Target, an EthD domain-containing protein: MPANATVLYPAEADATFDMSYYLKTHMPLVSEKWGPYGLKDWKVVQFAAAPDGSKPYSVAALLTWDSVESIHKALNSEEAKIVLGDVQNFSNKGPLFLPGDIVGTS

Starting nanobody, numbered sequentially along the chain: EVQLVESGGGVVQPGRSLRLSCAASGFTISDYSMHWVRQAPGKGLEWIGNIGFDGTTDYNPSLKSLVTISRDDSTNTLYLQMNSLRAEDTAIYYCARIILFFFKGQPMVLEDAYWGKGTLVTVSS

In silico complex, binder last:
Amino acid sequence: MPANATVLYPAEADATFDMSYYLKTHMPLVSEKWGPYGLKDWKVVQFAAAPDGSKPYSVAALLTWDSVESIHKALNSEEAKIVLGDVQNFSNKGPLFLPGDIVGTS
Amino acid sequence: EVQLVESGGGVVQPGRSLRLSCAASGFTISDYSMHWVRQAPGKGLEWIGNIGFDGTTDYNPSLKSLVTISRDDSTNTLYLQMNSLRAEDTAIYYCARIILFFFKGQPMVLEDAYWGKGTLVTVSS
């Protein structure tokens, strides 16, 4: 069953995020290292404020995978050390990582 | 249900060796990166090392010469061998199924963290 991982970065007052590095360096690294484990594609979202004016997160990555098992193998891989170790080069906050099955599409 | 149960702790004299065990249930340990972490009294968590699903080990450089991590897939058990124990090795020792990465030199845990209850090792003359 195909799966999605949503990766969220907080929009706290002291949070910083280098979008140029993320798009030009980090996400290509993710494709290179995790493609063999079943990562299919990615989208990056830069959030606007919610209708109530709040903004709990600034950035999401939406990662399409072959399965939830593919996500777990990638996270437990030696390559994960490289991918996750790169976070400090573009964010001063750790991400929230939300995997799950894709249970519906248009 | 995922469970991790450490054993083999106790009081030992300096210079001795000790092997800790971690019995895993609810999952196959060879499918995951498995970790040992310790916490000395009044201190933060200190990463000891891991064994990956392919059997590759990686260790905290400050402990590398003193510790060995292994596993027995037939009994689903993780081991930590510690040699030449010192008073500063007094700690609660945890096994963990975690996704760990380093962020500005500090270990961070991503998700799906499962920890044992720990086993106390006291190094005392």
């Amino acid at each position: 069953m195909p799966a999605n991982a949503t990766v969220l970065y907080p929009a706290e007052a002291d949070a910083t995020f280098d979008m140029s590095y993320y798009l030009k360096t980090h996400m290509p690294l993710v494709s290179e290292k995790w493609g063999p484990y079943g990562l299919k594609d990615w989208k990056v979202v830069q959030f606007a404020a919610a209708p109530d004016g709040s903004k709990p997160y600034s950035v999401a990555a939406l990662l399409t995978w072959d399965s939830v098992e593919s996500i777990h193998k990638a996270l437990n891989s030696e390559e994960a050390k490289i991918v996750l170790g790169d976070v400090q080069n573009f964010s001063n906050k750790g991400p929230l990582f939300l995997p799950g099955d894709i249970v519906g599409t248009s | 249900e995922v469970q991790l149960v450490e054993s083999g702790g106790g009081v030992v004299q300096p210079g001795r060796s000790l092997r800790l065990s971690c019995a895993a249930s609810g999952f196959t340990i060879s499918d995951y990166s498995m970790h040992w972490v310790r916490q000395a009294p009044g201190k933060g968590l200190e990463w000891i090392g891991n064994i990956g699903f392919d059997g590759t080990t990686d260790y905290n450089p400050s402990l590398k010469s003193l510790v060995t991590i292994s596993r027995d897939d037939s009994t689903n058990t993780l081991y930590l061998q510690m040699n030449s124990l010192r008073a500063e090795d007094t700690a609660i020792y945890y096994c963990a199924r975690i996704i760990l990465f380093f962020f500005k030199g500090q270990p961070m845990v991503l998700e799906d963290a499962y920890w044992g209850k720990g086993t106390l090792v006291t190094v005392s003359s």

All structures and binding outcomes here come from prediction, and none from measurement.

The first step puts phenylalanine in place of Leu110 and alanine in place of Glu111, both in the binder's CDR3. Set against the starting design, the initial incumbent, its predicted binding is inferior. Phe110 keeps leucine's contacts with target Leu84 and Phe97 and adds Leu75 and Pro95, while Ala111 keeps target Phe97 but loses Pro99. Either swap could be responsible.

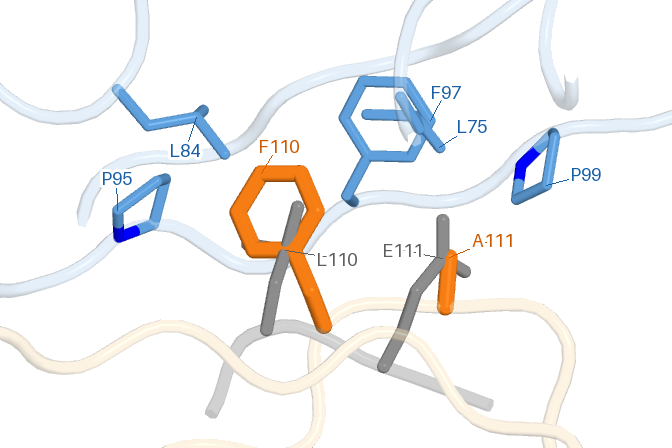
Phenylalanine and alanine in place of Leu110 and Glu111 near target Leu84, Phe97 and Pro99, with old side chains gray, new ones orange and target residues blue. Dashes in these pictures mark polar contacts in a single prediction; only those that persist from model to model count as bonds in the text.

Next come glutamate in place of Phe103 and histidine in place of Lys104, in CDR3. Predicted affinity seems far lower than the incumbent's. Phe103 lies against target Val87, Gln88, Ser91, Asn92 and Lys93, and Lys104 makes a backbone hydrogen bond to target Gln88. The variant cannot be placed reliably, perhaps because a charge is costly where a nonpolar ring sat.

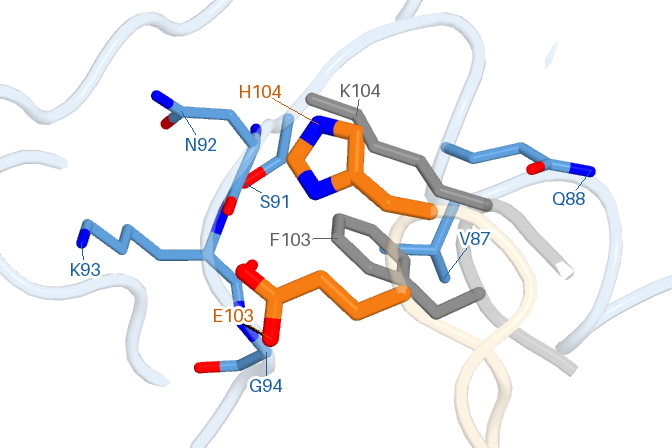
Glutamate and histidine in place of Phe103 and Lys104, near target Val87 and Gln88.

With leucine in place of both Phe103 and Glu111, the binder is expected to hold about as tightly as the incumbent, which stays. Leu103 keeps target Val87, Gln88 and Lys93 but leaves Ser91 and Asn92, and Leu111 meets the same residues as glutamate. Binder Phe101 gains target Gly94 and Pro95 while Lys104 loses its hydrogen bond, so the changes may cancel.

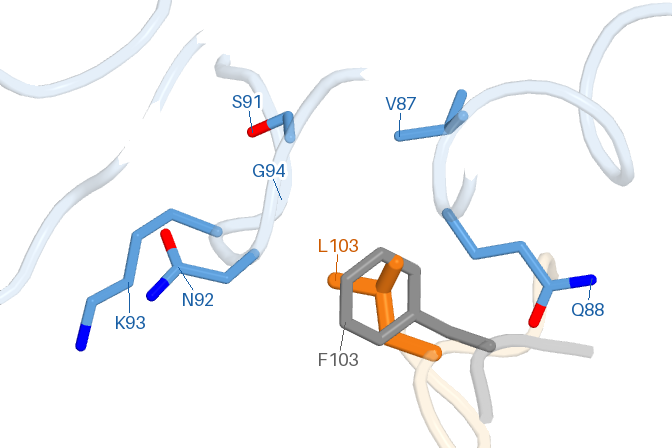
Leucine in place of Phe103, near target Val87, Gln88 and Lys93.

Lysine in place of Gln106, in CDR3, now accompanies phenylalanine in place of Leu110. Against the incumbent, modelled binding is inferior. Neither residue at 106 makes lasting contact, and Phe110 again adds target Leu75. Both variants carrying this ring fall behind, suggesting that it fits less well than leucine despite touching more.

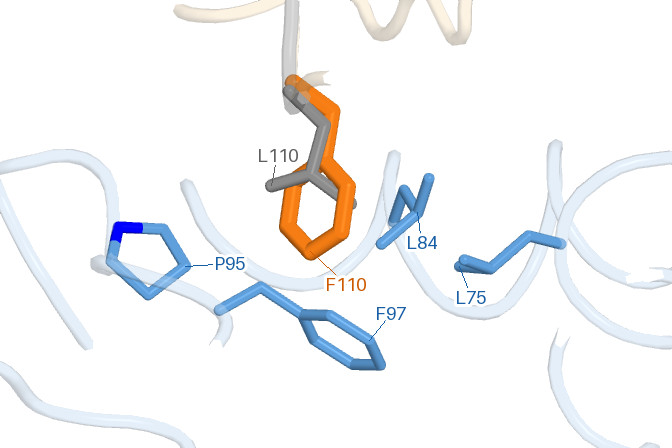
Phenylalanine in place of Leu110, near target Leu75, Leu84 and Phe97.

Another CDR3 step puts glutamate in place of Phe101 and tyrosine in place of Asp112. Computed affinity appears far lower than the incumbent's, and no dependable pose emerges. Phe101 rests on target Leu84, whereas Asp112 has no steady partner. A carboxylate facing leucine is a plausible cause, though the swaps are not separated.

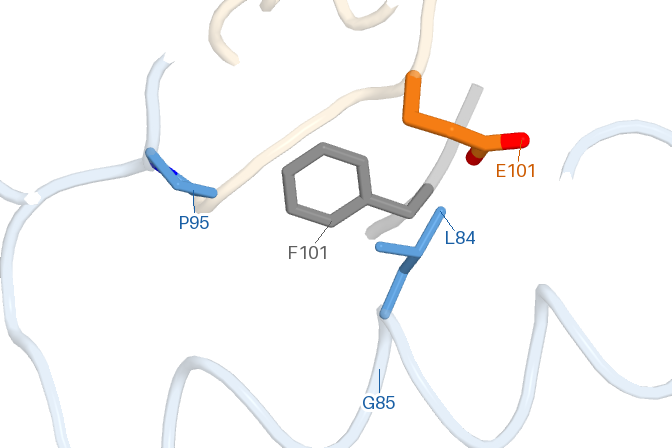
Glutamate in place of Phe101, near target Leu84, Gly85 and Pro95.

With leucine in place of Tyr32 in CDR1 and asparagine in place of Asp112, the binder is predicted to hold far less tightly than the incumbent. Tyr32 lies against target Asn76, but the variant's placement is too uncertain to show new contacts. The lost ring may matter, or Asp112, also replaced in the previous step, may support the shape of CDR3.

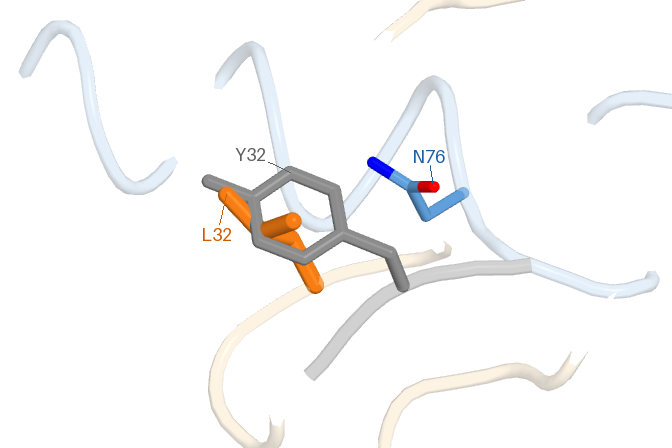
Leucine in place of Tyr32, near target Asn76.

Serine in place of Gly105 and histidine in place of Met108, both in CDR3, give modelled binding inferior to the incumbent's. Position 105 loses a glancing contact with target Gln88, and His108 grazes target Pro95 as well as the Gly94 that methionine brushes. Such faint contacts do not explain the result.

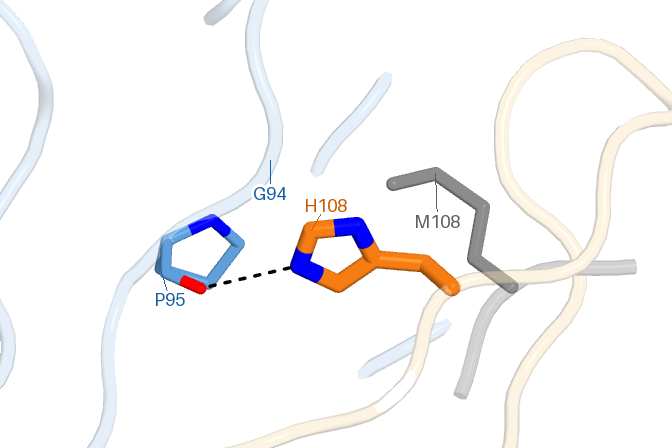
Histidine in place of Met108, near target Gly94 and Pro95.

The next step puts phenylalanine in place of Gly52 in CDR2 and tyrosine in place of Phe101. Predicted affinity seems higher than the incumbent's, and both swaps carry forward. Where glycine only skims target Glu78, Phe52 covers both Ser77 and Glu78, plausibly filling empty space. Tyr101 keeps target Leu84. Binder Phe53 gains a hydrogen bond between its backbone and that of target Asn76, and binder Asp58 settles against its salt-bridge partner, target Lys81, although Phe103 loses target Lys93.

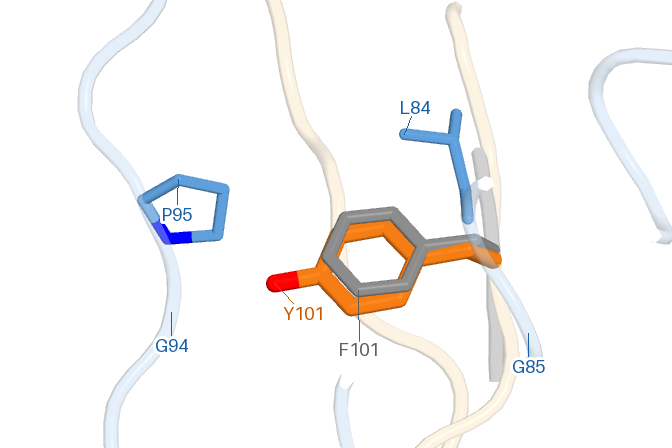
Tyrosine in place of Phe101, near target Leu84, Gly94 and Pro95.

With asparagine in place of Phe53 in CDR2 and lysine in place of Gln106, the binder is expected to hold more tightly than the incumbent, and replaces it. Asn53 gives up the ring's contacts with target Tyr37 and Ser77, keeps those with Asn76, and adds a hydrogen bond to the backbone of target Lys73. Binder Phe52 also reaches target Lys81. Lys106 still has no steady partner, so the small amide at 53 is the likelier contributor, though it is not tested alone.

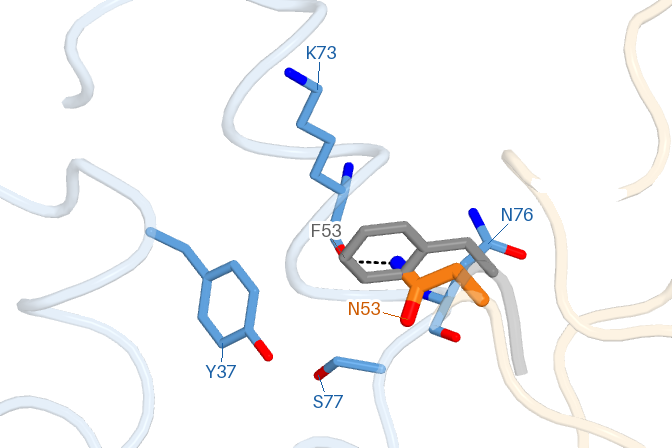
Asparagine in place of Phe53, near target Tyr37, Lys73, Asn76 and Ser77.

Phenylalanine in place of Tyr32 is paired with glycine in place of Leu110. Set against the incumbent, computed binding is far inferior. Phe32 still meets target Asn76, but Gly110 gives up target Leu84 and Phe97, and binder Phe52 loses target Lys81. Uncovering the hydrophobic patch beneath Leu110 is probably the larger cost.

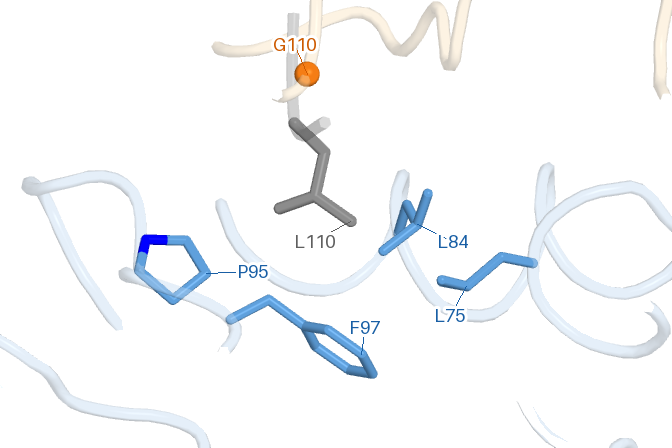
Glycine in place of Leu110, near target Leu84 and Phe97.

Asparagine in place of Ser33 is a single swap in CDR1. Modelled affinity appears lower than the incumbent's. Both residues touch target Asn76 and make a backbone hydrogen bond to it, but binder Asp58 no longer lies closely against target Lys81. The larger side chain may nudge the neighbouring CDR2.

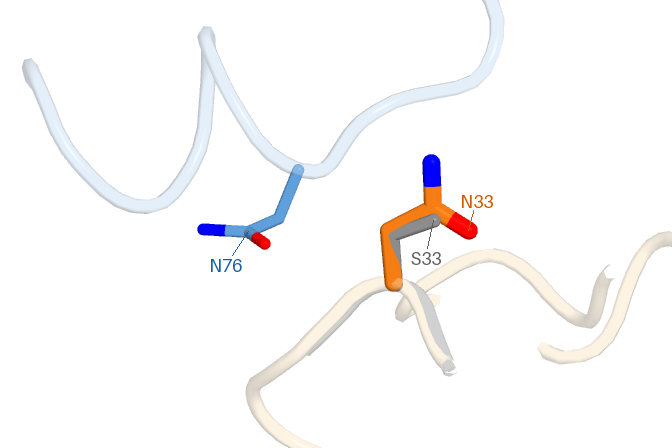
Asparagine in place of Ser33, near target Asn76.

With leucine in place of Phe103, this time alone, the binder is predicted to hold more tightly than the incumbent, and the swap is kept. Leu103 retains target Val87 and Gln88 and trades Ser91 and Asn92 for Lys93, while binder Lys104 now nestles against target Gln88. A smaller hydrophobic group may let the loop seat better. The earlier tie involving this swap could reflect the accompanying Leu111 or the different incumbent.

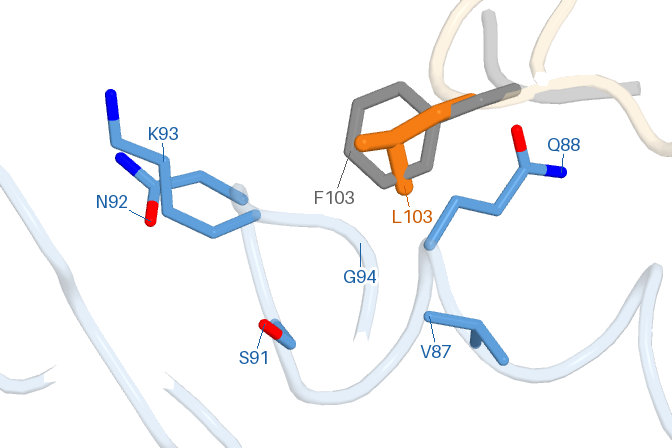
Leucine in place of Phe103, near target Val87, Gln88 and Ser91 through Gly94.

Glycine in place of Phe52 restores the starting residue. Its computed binding is inferior to the incumbent's. Contact with target Ser77, Glu78 and Lys81 dwindles to a brush with Glu78, binder Asn53 loses both hydrogen bonds, and binder Asp58 sits near the like charge of target Glu78. This step isolates the value of Phe52, which seems both to cover the target and to position its neighbours.

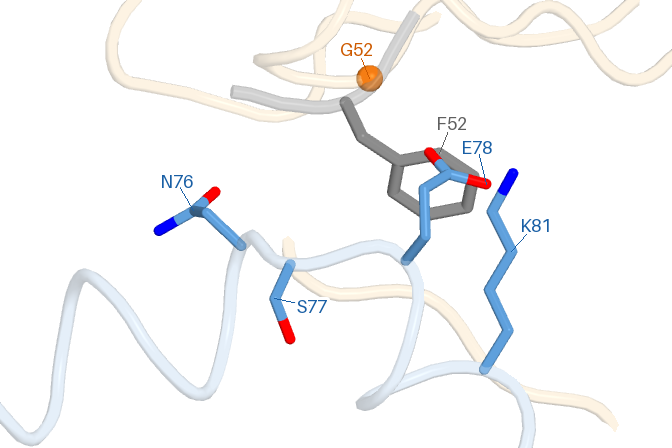
Glycine in place of Phe52, near target Ser77, Glu78 and Lys81.

Glycine in place of Phe52 is then combined with phenylalanine in place of Leu103. Predicted affinity seems lower than the incumbent's. Gly52 again hardly reaches target Glu78, and binder Asn53 loses its backbone bond to target Asn76. Phe103 regains target Ser91 and Asn92 at the expense of Lys93, while binder Lys104 lies less closely on target Gln88. This agrees with the single swaps at both positions.

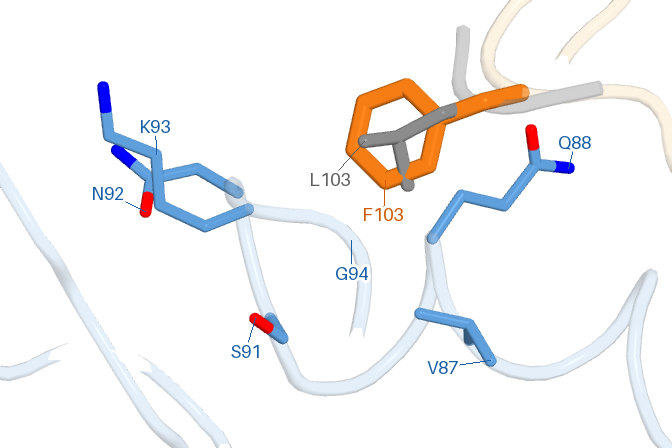
Phenylalanine in place of Leu103, near target Gln88, Ser91 and Asn92.

With serine in place of Leu103, the binder is expected to hold far less tightly than the incumbent. Leucine's contacts with target Val87, Gln88 and Lys93 give way to light touches on Gln88 and Asn92, and binder Lys104 loses its close fit to Gln88. Binder Tyr101 and Leu110 gain contacts around target Pro95 without making up the loss. Position 103 appears to need nonpolar bulk.

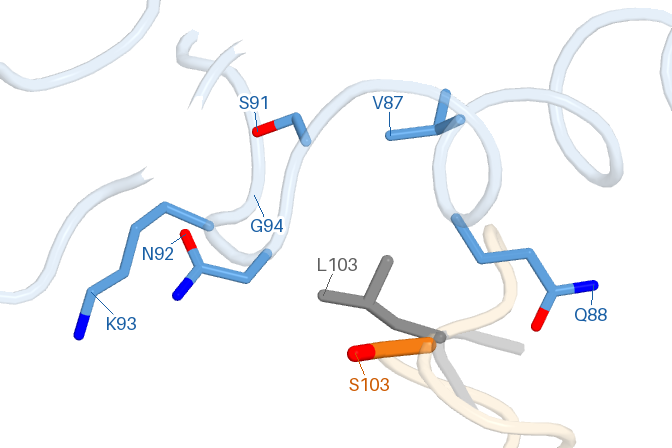
Serine in place of Leu103, near target Val87, Gln88 and Asn92.

Histidine in place of Asn53 comes with serine in place of Lys104. Against the incumbent, modelled binding is inferior. His53 keeps the backbone bond to target Asn76 and adds contact with Ser77, but lacks the hydrogen bond to target Lys73. Ser104 keeps its backbone bond to target Gln88 but no longer lies along that residue. Either loss could account for the decline.

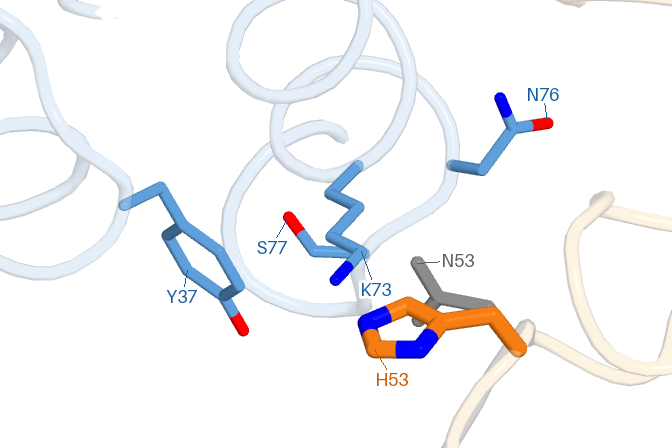
Histidine in place of Asn53, near target Lys73, Asn76 and Ser77.

The best design overall carries phenylalanine in place of Gly52, asparagine in place of Phe53, tyrosine in place of Phe101, leucine in place of Phe103 and lysine in place of Gln106. It is predicted to bind far better than the start, with a confidently modelled interface.

Final sequence: EVQLVESGGGVVQPGRSLRLSCAASGFTISDYSMHWVRQAPGKGLEWIGNIFNDGTTDYNPSLKSLVTISRDDSTNTLYLQMNSLRAEDTAIYYCARIILYFLKGKPMVLEDAYWGKGTLVTVSS

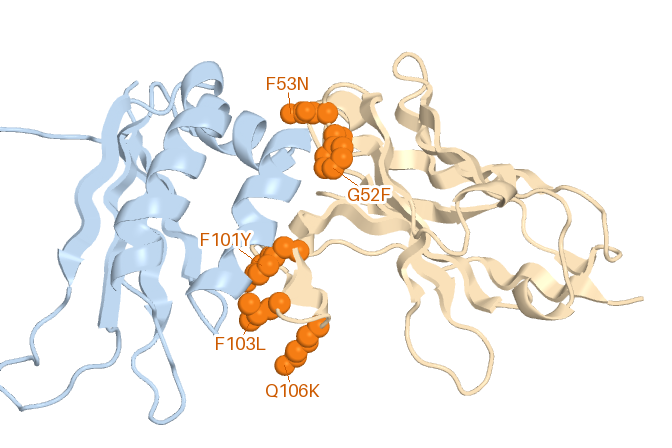
The final complex, with the target pale blue, the binder pale orange and side chains that differ from the start as orange spheres.

For this target, the predictions favor a CDR3 with well-sized hydrophobic side chains: leucine at 103 against target Val87, Gln88 and Lys93, leucine at 110 against target Leu84 and Phe97, and an aromatic ring at 101 on Leu84. In CDR2 they favor phenylalanine at 52 across target Ser77, Glu78 and Lys81, and probably asparagine at 53 to reach the backbone of target Lys73. Binder Tyr32 and Ser33 at target Asn76, Asp58 at target Lys81, and Lys104 at target Gln88 support this core. Of the retained swaps, only Phe52 and Leu103 show a benefit in isolation.

The predictions argue against serine at 103, glycine at 52 and asparagine at 33. Paired swaps also cast doubt on glutamate at 101 or 103, on glycine or phenylalanine at 110, and on replacing Asp112. Fit seems to count for more than reach, since a side chain that touches more of this target does not necessarily improve predicted binding.